Designing a nanobody against a BrnT family toxin

The binder covers a mixed surface on a bacterial BrnT family toxin: strands bearing hydrophobic side chains, an arginine-rich loop, and helices carrying both kinds of charge. All structures and outcomes here are predicted by a model, and none is measured.

Target: MAIGFEWDERKRASNERKHGVDLLRAARIFEGEVLEAPDRRRDYGEPRFIAIGLVGDDCFVLVWTPRNGRRRLISAWKGGRDERQIHQDRVSGRNPRDG

Starting nanobody: QVQLQESGGGLVQAGGSLTLSCAVSGLTDMLIAMGWFRQAPGKEREFVAAIRIVRGTTYYTDSVKGRFTISRDNAKNTVFLQMNSLKPEDTAVYYCAAAEPNFNYPFDDDEDYAYWGQGTQVTVSS

This is the structural model for those sequences.
Amino acid sequence: MAIGFEWDERKRASNERKHGVDLLRAARIFEGEVLEAPDRRRDYGEPRFIAIGLVGDDCFVLVWTPRNGRRRLISAWKGGRDERQIHQDRVSGRNPRDG
Amino acid sequence: QVQLQESGGGLVQAGGSLTLSCAVSGLTDMLIAMGWFRQAPGKEREFVAAIRIVRGTTYYTDSVKGRFTISRDNAKNTVFLQMNSLKPEDTAVYYCAAAEPNFNYPFDDDEDYAYWGQGTQVTVSS
């Protein structure tokens, strides 16, 4: 069963205004390889995840939370060269940068 | 899970030098930046320095520019803070921190950081 998405239209509009990114376009990163980890920046009262992936030539960072078996989209922005590089390192199967 | 462990703190006379180290372990492949913060008694925690992991770009608060250097050992998950020309006002607990991707640059806000060490005391005697 494919995992679906859900979102708030006001949040989608706000995200595009703030970051220049449509949440639904960013969600297409899940059609390919995704580098993902828990979002530990704050205690949100719910589990949140940060995902990095590609849609065409664009790299997106997407924050989402699980809800009722779906991914609820929270925010997204374009990843820069650093985000693209760490995604490429994971996808290539090369050893990640150890720091 | 990412774990951070600082070391290298201690007592030093004004004008002296110290090198702090921060060992980083765990699942580090989502980390994009490392930073140092400090907190003196009775004050809020303040930004000291940050380094972007991929590019190596560095950032410093004004009061430490020219005296402190942040660096990273690319072969190991270790971040350093070289502190030269130390002053009594540098006395604080120093914290290492690590950031996952976010929108903000240059990572000078403690809200940018997902993981924190326990801190190491630096005391600069006058």
């Amino acid at each position: 069963m494919a995992i679906g998405f859900e979102w708030d239209e006001r949040k989608r509009a706000s995200n595009e205004r703030k970051h220049g990114v449509d949440l639904l376009r960013a969600a297409r990163i899940f059609e390919g390889e995704v580098l993902e980890a828990p979002d530990r920046r704050r205690d949100y009262g719910e589990p949140r995840f940060i995902a990095i992936g590609l849609v065409g030539d664009d790299c997106f960072v997407l924050v989402w939370t699980p809800r009722n078996g779906r991914r609820r989209l929270i925010s997204a922005w374009k990843g820069g060269r650093d985000e693209r590089q760490i995604h490429q390192d994971r996808v290539s199967g090369r050893n990640p940068r150890d720091g | 899970q990412v774990q951070l462990q600082e070391s290298g703190g201690g007592l030093v006379q004004a004008g002296g030098s110290l090198t702090l180290s921060c060992a980083v372990s765990g699942l580090t492949d989502m980390l994009i930046a490392m930073g140092w913060f400090r907190q003196a008694p009775g004050k809020e925690r303040e930004f000291v320095a940050a380094i972007r992991i991929v590019r190596g770009t560095t950032y410093y608060t004004d009061s430490v520019k020219g005296r402190f250097t942040i660096s990273r050992d690319n072969a190991k998950n270790t971040v350093f803070l070289q502190m030269n020309s130390l002053k009594p006002e540098d006395t604080a607990v120093y914290y290492c921190a690590a950031a996952e991707p976010n929108f903000n640059y240059p990572f000078d806000d403690d809200e940018d950081y997902a993981y924190w060490g326990q801190g190491t005391q630096v005391t600069v005697s006058s």

Numbering is sequential along each chain, with no antibody scheme. Swapped residues always belong to the binder, and the residues they touch belong to the target. Each variant is made from the running best, initially the starting nanobody, and compared with it.

Problem. In the binder's CDR3 loop, Asn102 grazes target Arg41 and Trp77, while Tyr105 hydrogen-bonds to Glu83. What follows from swapping asparagine 102 to methionine and tyrosine 105 to asparagine?

Solution. The ranking is essentially unchanged, so neither swap is kept. Met102 also only grazes its neighbours, and Asn105 has no steady contact, suggesting that the bond to Glu83 is dispensable.

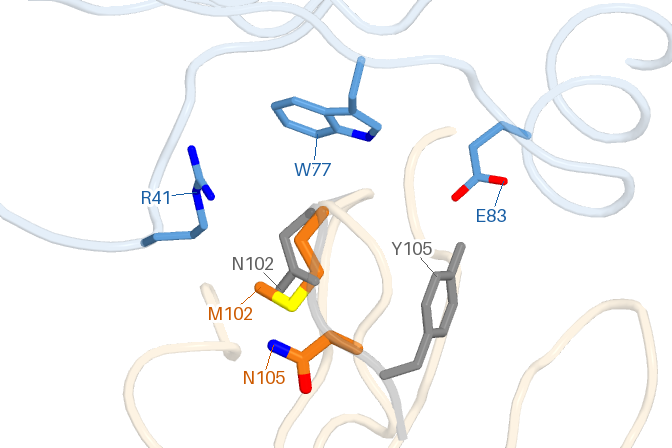
Asparagine 102 to methionine and tyrosine 105 to asparagine, with old side chains gray, new ones orange, and target Arg41, Trp77 and Glu83 blue. In every panel, a dashed line is a polar contact in that particular model; the text goes by what most predictions agree on, which may be fewer bonds.

Problem. Binder Tyr115 rests against target Arg40. How does tyrosine 115 to glutamine fare alongside asparagine 102 to valine?

Solution. The variant ranks worse and is dropped. Val102 stays as loosely engaged as asparagine, while Gln115 only brushes Arg40. Losing the ring's packing is the likelier cause.

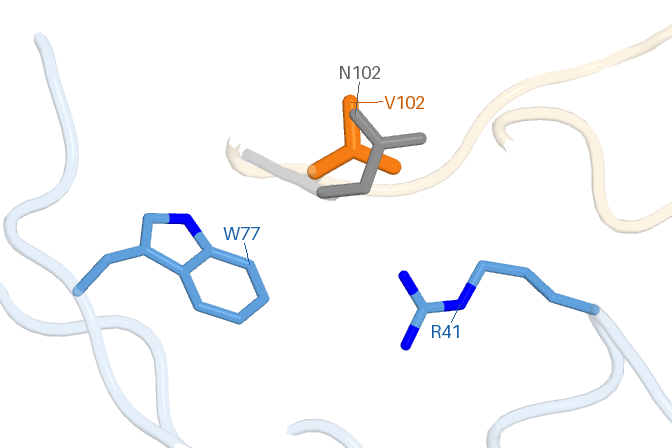
Asparagine 102 to valine, near target Arg41 and Trp77.

Problem. Binder Asp29 forms a salt bridge with target Arg90, and Arg55 lies against Arg81 and Asp82. What do aspartate 29 to leucine and arginine 55 to tyrosine do?

Solution. Predicted affinity decreases. Leu29 touches Leu35 and Arg90, while Tyr55 keeps arginine's neighbours and hydrogen-bonds to Gln85. These contacts may not repay the lost salt bridge.

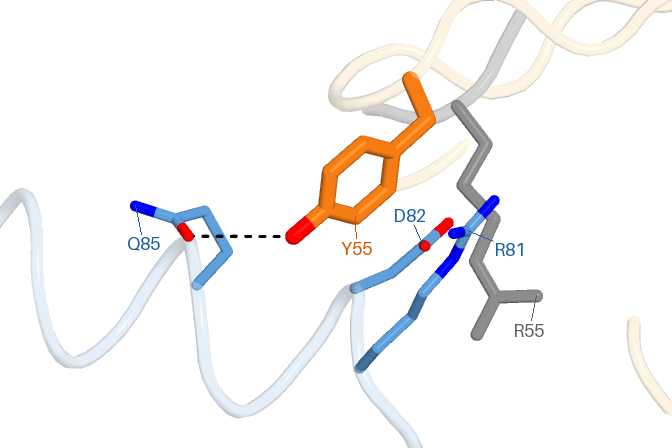
Arginine 55 to tyrosine, with target Arg81, Asp82 and Gln85.

Problem. Binder Thr28 has no steady contact, whereas Val54 in CDR2 sits against target Asp82 and Gln85. What comes of threonine 28 to arginine with valine 54 to asparagine?

Solution. The result is a large predicted loss. The model cannot place the binder reliably, so there are no contacts to explain it.

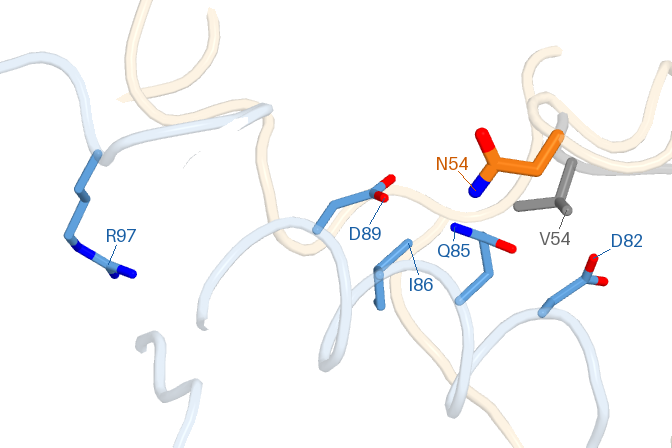
Valine 54 to asparagine, with target Asp82, Gln85 and Ile86.

Problem. Binder Val54 and Arg55 both touch the target helix at Asp82. What if valine 54 to asparagine is paired with arginine 55 to tyrosine?

Solution. This variant ranks far worse, again with no dependable pose. Suspicion falls on the shared Asn54, a polar amide replacing a compact hydrophobic group, though it is never tested alone.

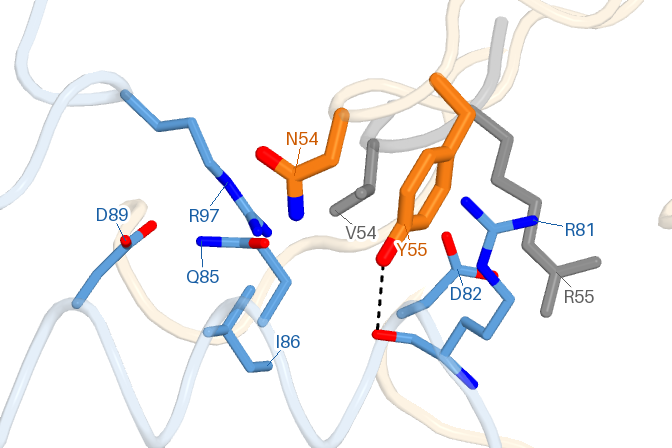
Valine 54 to asparagine and arginine 55 to tyrosine, with target Arg81, Asp82 and Gln85.

Problem. Valine 54 to arginine and tyrosine 115 to lysine alter contacts with the target helix and Arg40, respectively. How does the design respond?

Solution. Predicted affinity decreases sharply, and the binder's placement becomes uncertain. Arginine may be too large and polar for valine's site, and lysine may repel Arg40.

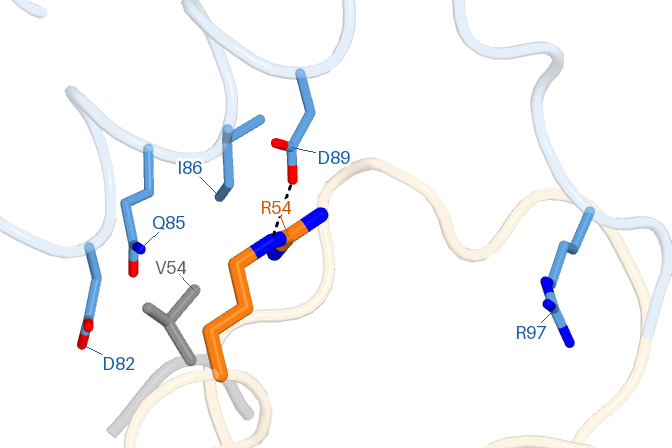
Valine 54 to arginine, with target Asp82, Gln85 and Ile86.

Problem. Binder Arg52 makes a salt bridge with target Asp82. What happens with arginine 52 to lysine, plus tyrosine 115 to glutamine beside Arg40?

Solution. A large predicted loss follows, with no trustworthy pose. The earlier variant containing Gln115 suffers less, which points toward Lys52. Lysine keeps the charge but may not reproduce arginine's reach and hydrogen-bonding geometry.

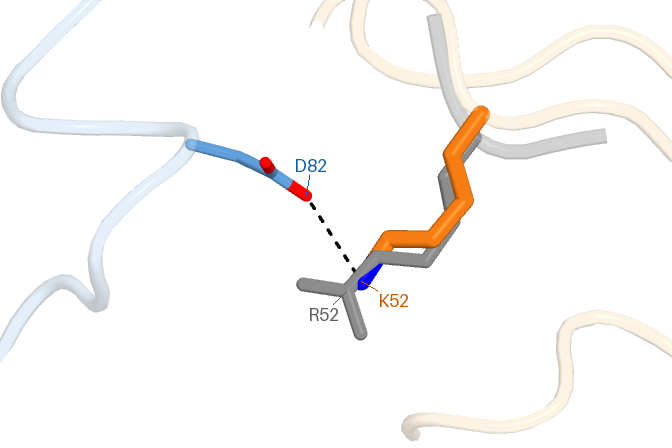
Arginine 52 to lysine, with target Asp82.

Problem. Binder Glu100 touches target Ile50, hydrogen-bonds to the Arg40 backbone and lies near Asp39, while Asn102 skims Arg41 and Trp77. What do glutamate 100 to glutamine and asparagine 102 to leucine yield?

Solution. The variant ranks better and becomes the running best. Gln100 retains the packing and hydrogen bond, and also bonds to the Pro38 backbone. Leu102 leans on Arg41 and hydrogen-bonds to Trp77 through its own backbone. Relief of repulsion from Asp39 and a closer fit at 102 are both plausible causes, and cannot be separated here.

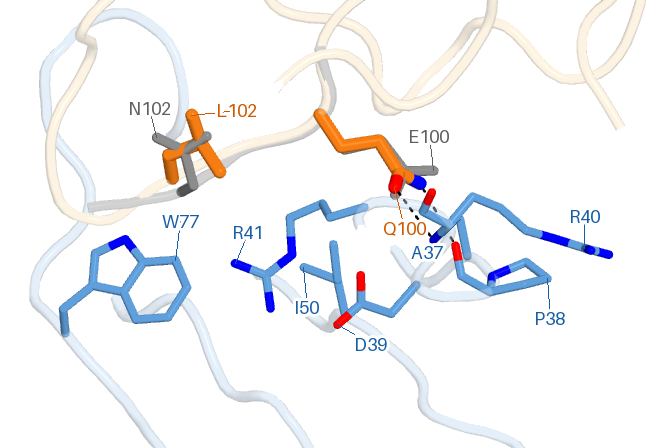
Glutamate 100 to glutamine and asparagine 102 to leucine, with target Pro38, Asp39, Arg40, Arg41 and Trp77.

Problem. Binder Arg52 still pairs with target Asp82, and Tyr115 still meets Arg40. Where do arginine 52 to isoleucine and tyrosine 115 to asparagine leave the design?

Solution. It ranks far worse, and the model settles on no clear arrangement. Isoleucine cannot form a salt bridge and asparagine lacks a broad ring, so both may contribute.

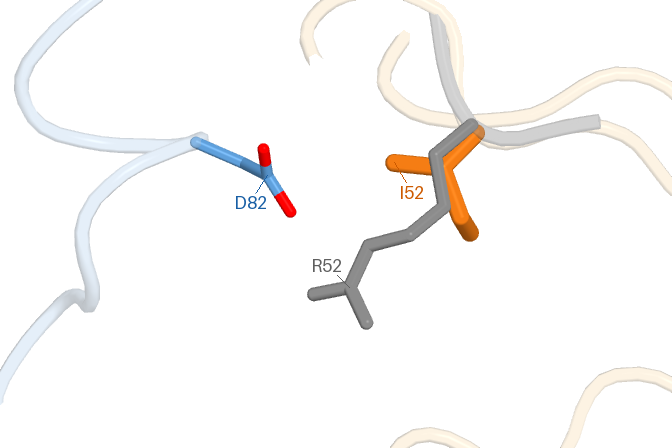
Arginine 52 to isoleucine, with target Asp82.

Problem. In CDR1, binder Asp29 now touches target Leu35 as well as pairing with Arg90. Binder Phe107 has no steady contact. What is the effect of aspartate 29 to tyrosine with phenylalanine 107 to proline?

Solution. This is a predicted gain, and both swaps join the running best. Tyr29 spreads over Leu35, Ala37 and Arg90 and hydrogen-bonds to the Glu36 backbone, perhaps repaying the salt bridge as leucine could not. Binder Pro101 also reaches target Ile50 and Ile52, while binder Tyr105 loses its bond to Glu83. Pro107 makes no steady contact but could help by shaping CDR3.

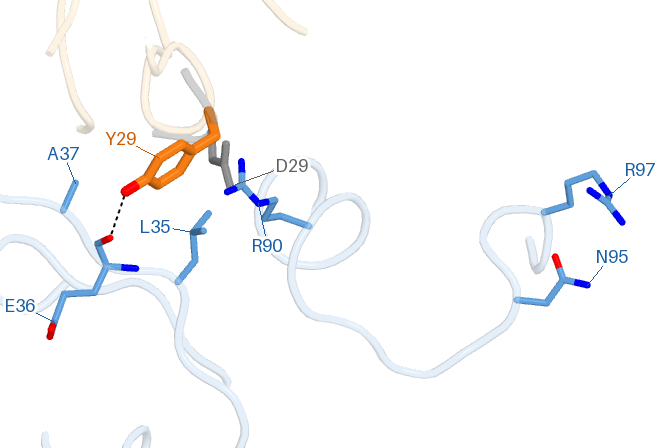
Aspartate 29 to tyrosine, with target Leu35, Glu36, Ala37 and Arg90.

Problem. Binder Met30 nestles among target Leu35, Ala37, Ile50 and Ile52, and Phe103 contacts His19 and Trp77. How do methionine 30 to isoleucine and phenylalanine 103 to tyrosine compare?

Solution. Predicted affinity decreases, although Tyr103 adds a hydrogen bond to the Lys18 backbone. Ile30 misses Ile50, and binder Ile32 loses its packing against the helix. A shorter, branched residue at 30 probably fits less well.

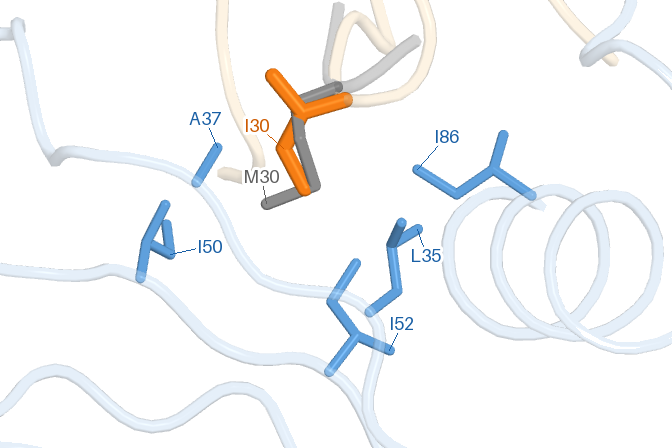
Methionine 30 to isoleucine, with target Leu35, Ala37, Ile50 and Ile52.

Problem. Binder Pro106 has no lasting target contact. What if proline 106 to lysine accompanies methionine 30 to isoleucine on the hydrophobic strands?

Solution. Again there is a predicted loss. Lys106 finds no partner, Ile30 misses Ile50, and binder Ile32 slips from Asp82 and Ile86. The repeated pattern suggests that methionine's reach matters.

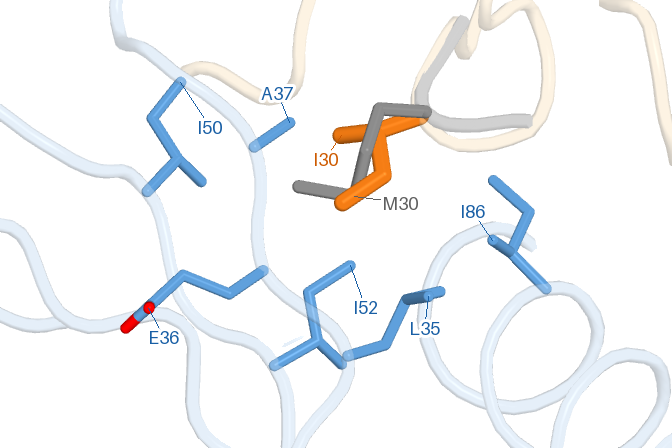
Methionine 30 to isoleucine, with target Leu35, Glu36, Ala37, Ile50 and Ile52.

Problem. Binder Tyr29 bonds to the target's Glu36 backbone, and Tyr115 lies against Arg40. What results from tyrosine 29 to phenylalanine and tyrosine 115 to threonine?

Solution. The pair ranks worse. Phe29 keeps the ring's packing but loses the hydrogen bond, Thr115 has no steady contact, and binder Ile32 loosens from the helix. Either swap could be responsible.

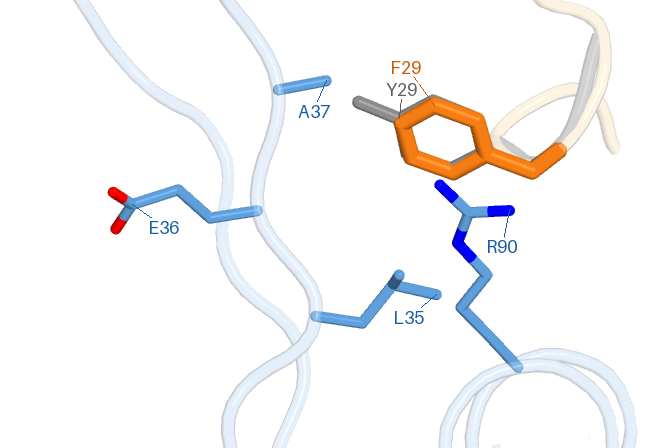
Tyrosine 29 to phenylalanine, with target Leu35, Glu36, Ala37 and Arg90.

Problem. Binder Ile32 presses against target Asp82, Glu83 and Ile86, while Tyr105 now only brushes Glu83. How do isoleucine 32 to valine and tyrosine 105 to serine fare?

Solution. Predicted affinity decreases greatly. Val32 retains only Asp82, Ser105 has no steady contact, and binder Leu102 loses its bond to Trp77. Since an earlier variant tolerates replacing Tyr105, the shortened residue 32 is the likelier cause.

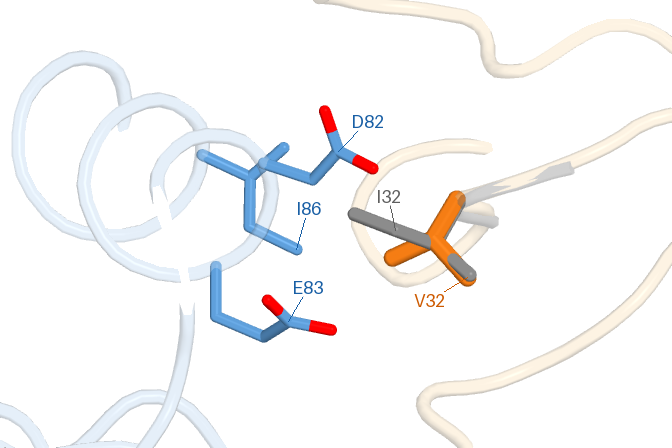
Isoleucine 32 to valine, with target Asp82, Glu83 and Ile86.

Problem. Binder Arg55 now forms a salt bridge with target Asp82 but sits near the like-charged Arg81. Binder Phe103 touches His19 and Trp77. What about arginine 55 to tyrosine with phenylalanine 103 to serine?

Solution. The ranking holds about level, and the running best stays. Tyr55 lies along Arg81, Asp82 and Gln85, hydrogen-bonding to the last, while Ser103 keeps only Trp77. New contacts and reduced repulsion may offset what is lost.

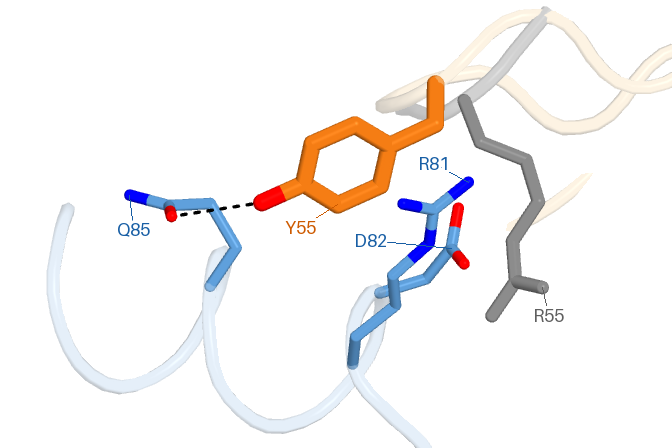
Arginine 55 to tyrosine, with target Arg81, Asp82 and Gln85.

Problem. Binder Tyr29 and Met30 together cover target Leu35, Ala37, Ile50 and Ile52. What follows from tyrosine 29 to aspartate and methionine 30 to arginine?

Solution. The predicted loss is large, and no reliable pose emerges. Earlier designs accommodate Asp29, so the likelier culprit is arginine's charge on the hydrophobic patch.

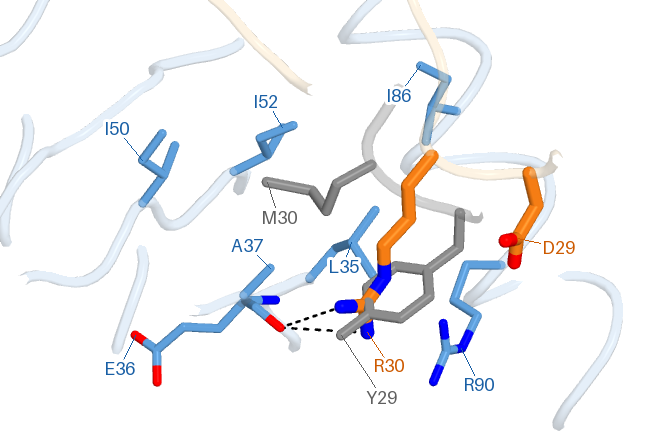
Tyrosine 29 to aspartate and methionine 30 to arginine, with target Leu35, Ala37, Ile50, Ile52 and Arg90.

The best design overall carries aspartate 29 to tyrosine, glutamate 100 to glutamine, asparagine 102 to leucine and phenylalanine 107 to proline. It ranks far better than the start, and its interface is confidently predicted.

Final nanobody: QVQLQESGGGLVQAGGSLTLSCAVSGLTYMLIAMGWFRQAPGKEREFVAAIRIVRGTTYYTDSVKGRFTISRDNAKNTVFLQMNSLKPEDTAVYYCAAAQPLFNYPPDDDEDYAYWGQGTQVTVSS

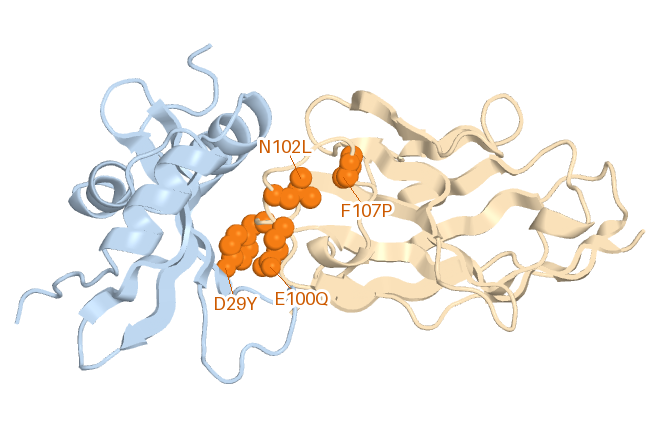
The final complex, with the target pale blue, the binder pale orange and side chains that differ from the start as orange spheres.

Because every swap comes paired with another, preferences at single positions are inferences. On the target's strands, the predictions favor binder Tyr29, which both packs and hydrogen-bonds, and the long, nonpolar Met30. Against the helix around target Asp82, they favor binder Ile32, a compact Val54 and the Arg52 salt bridge. Along the charged loop and nearby Trp77, they favor a binder with neutral Gln100, hydrophobic Leu102 and an aromatic ring at 115, with Pro107 possibly supporting CDR3.

Binder positions 55, 103 and 105 appear more tolerant, depending on the accompanying swap. The predictions disfavor charge or branching at 30, a shorter side chain at 32, replacing arginine at 52, polar residues at 54 and giving up the ring at 115.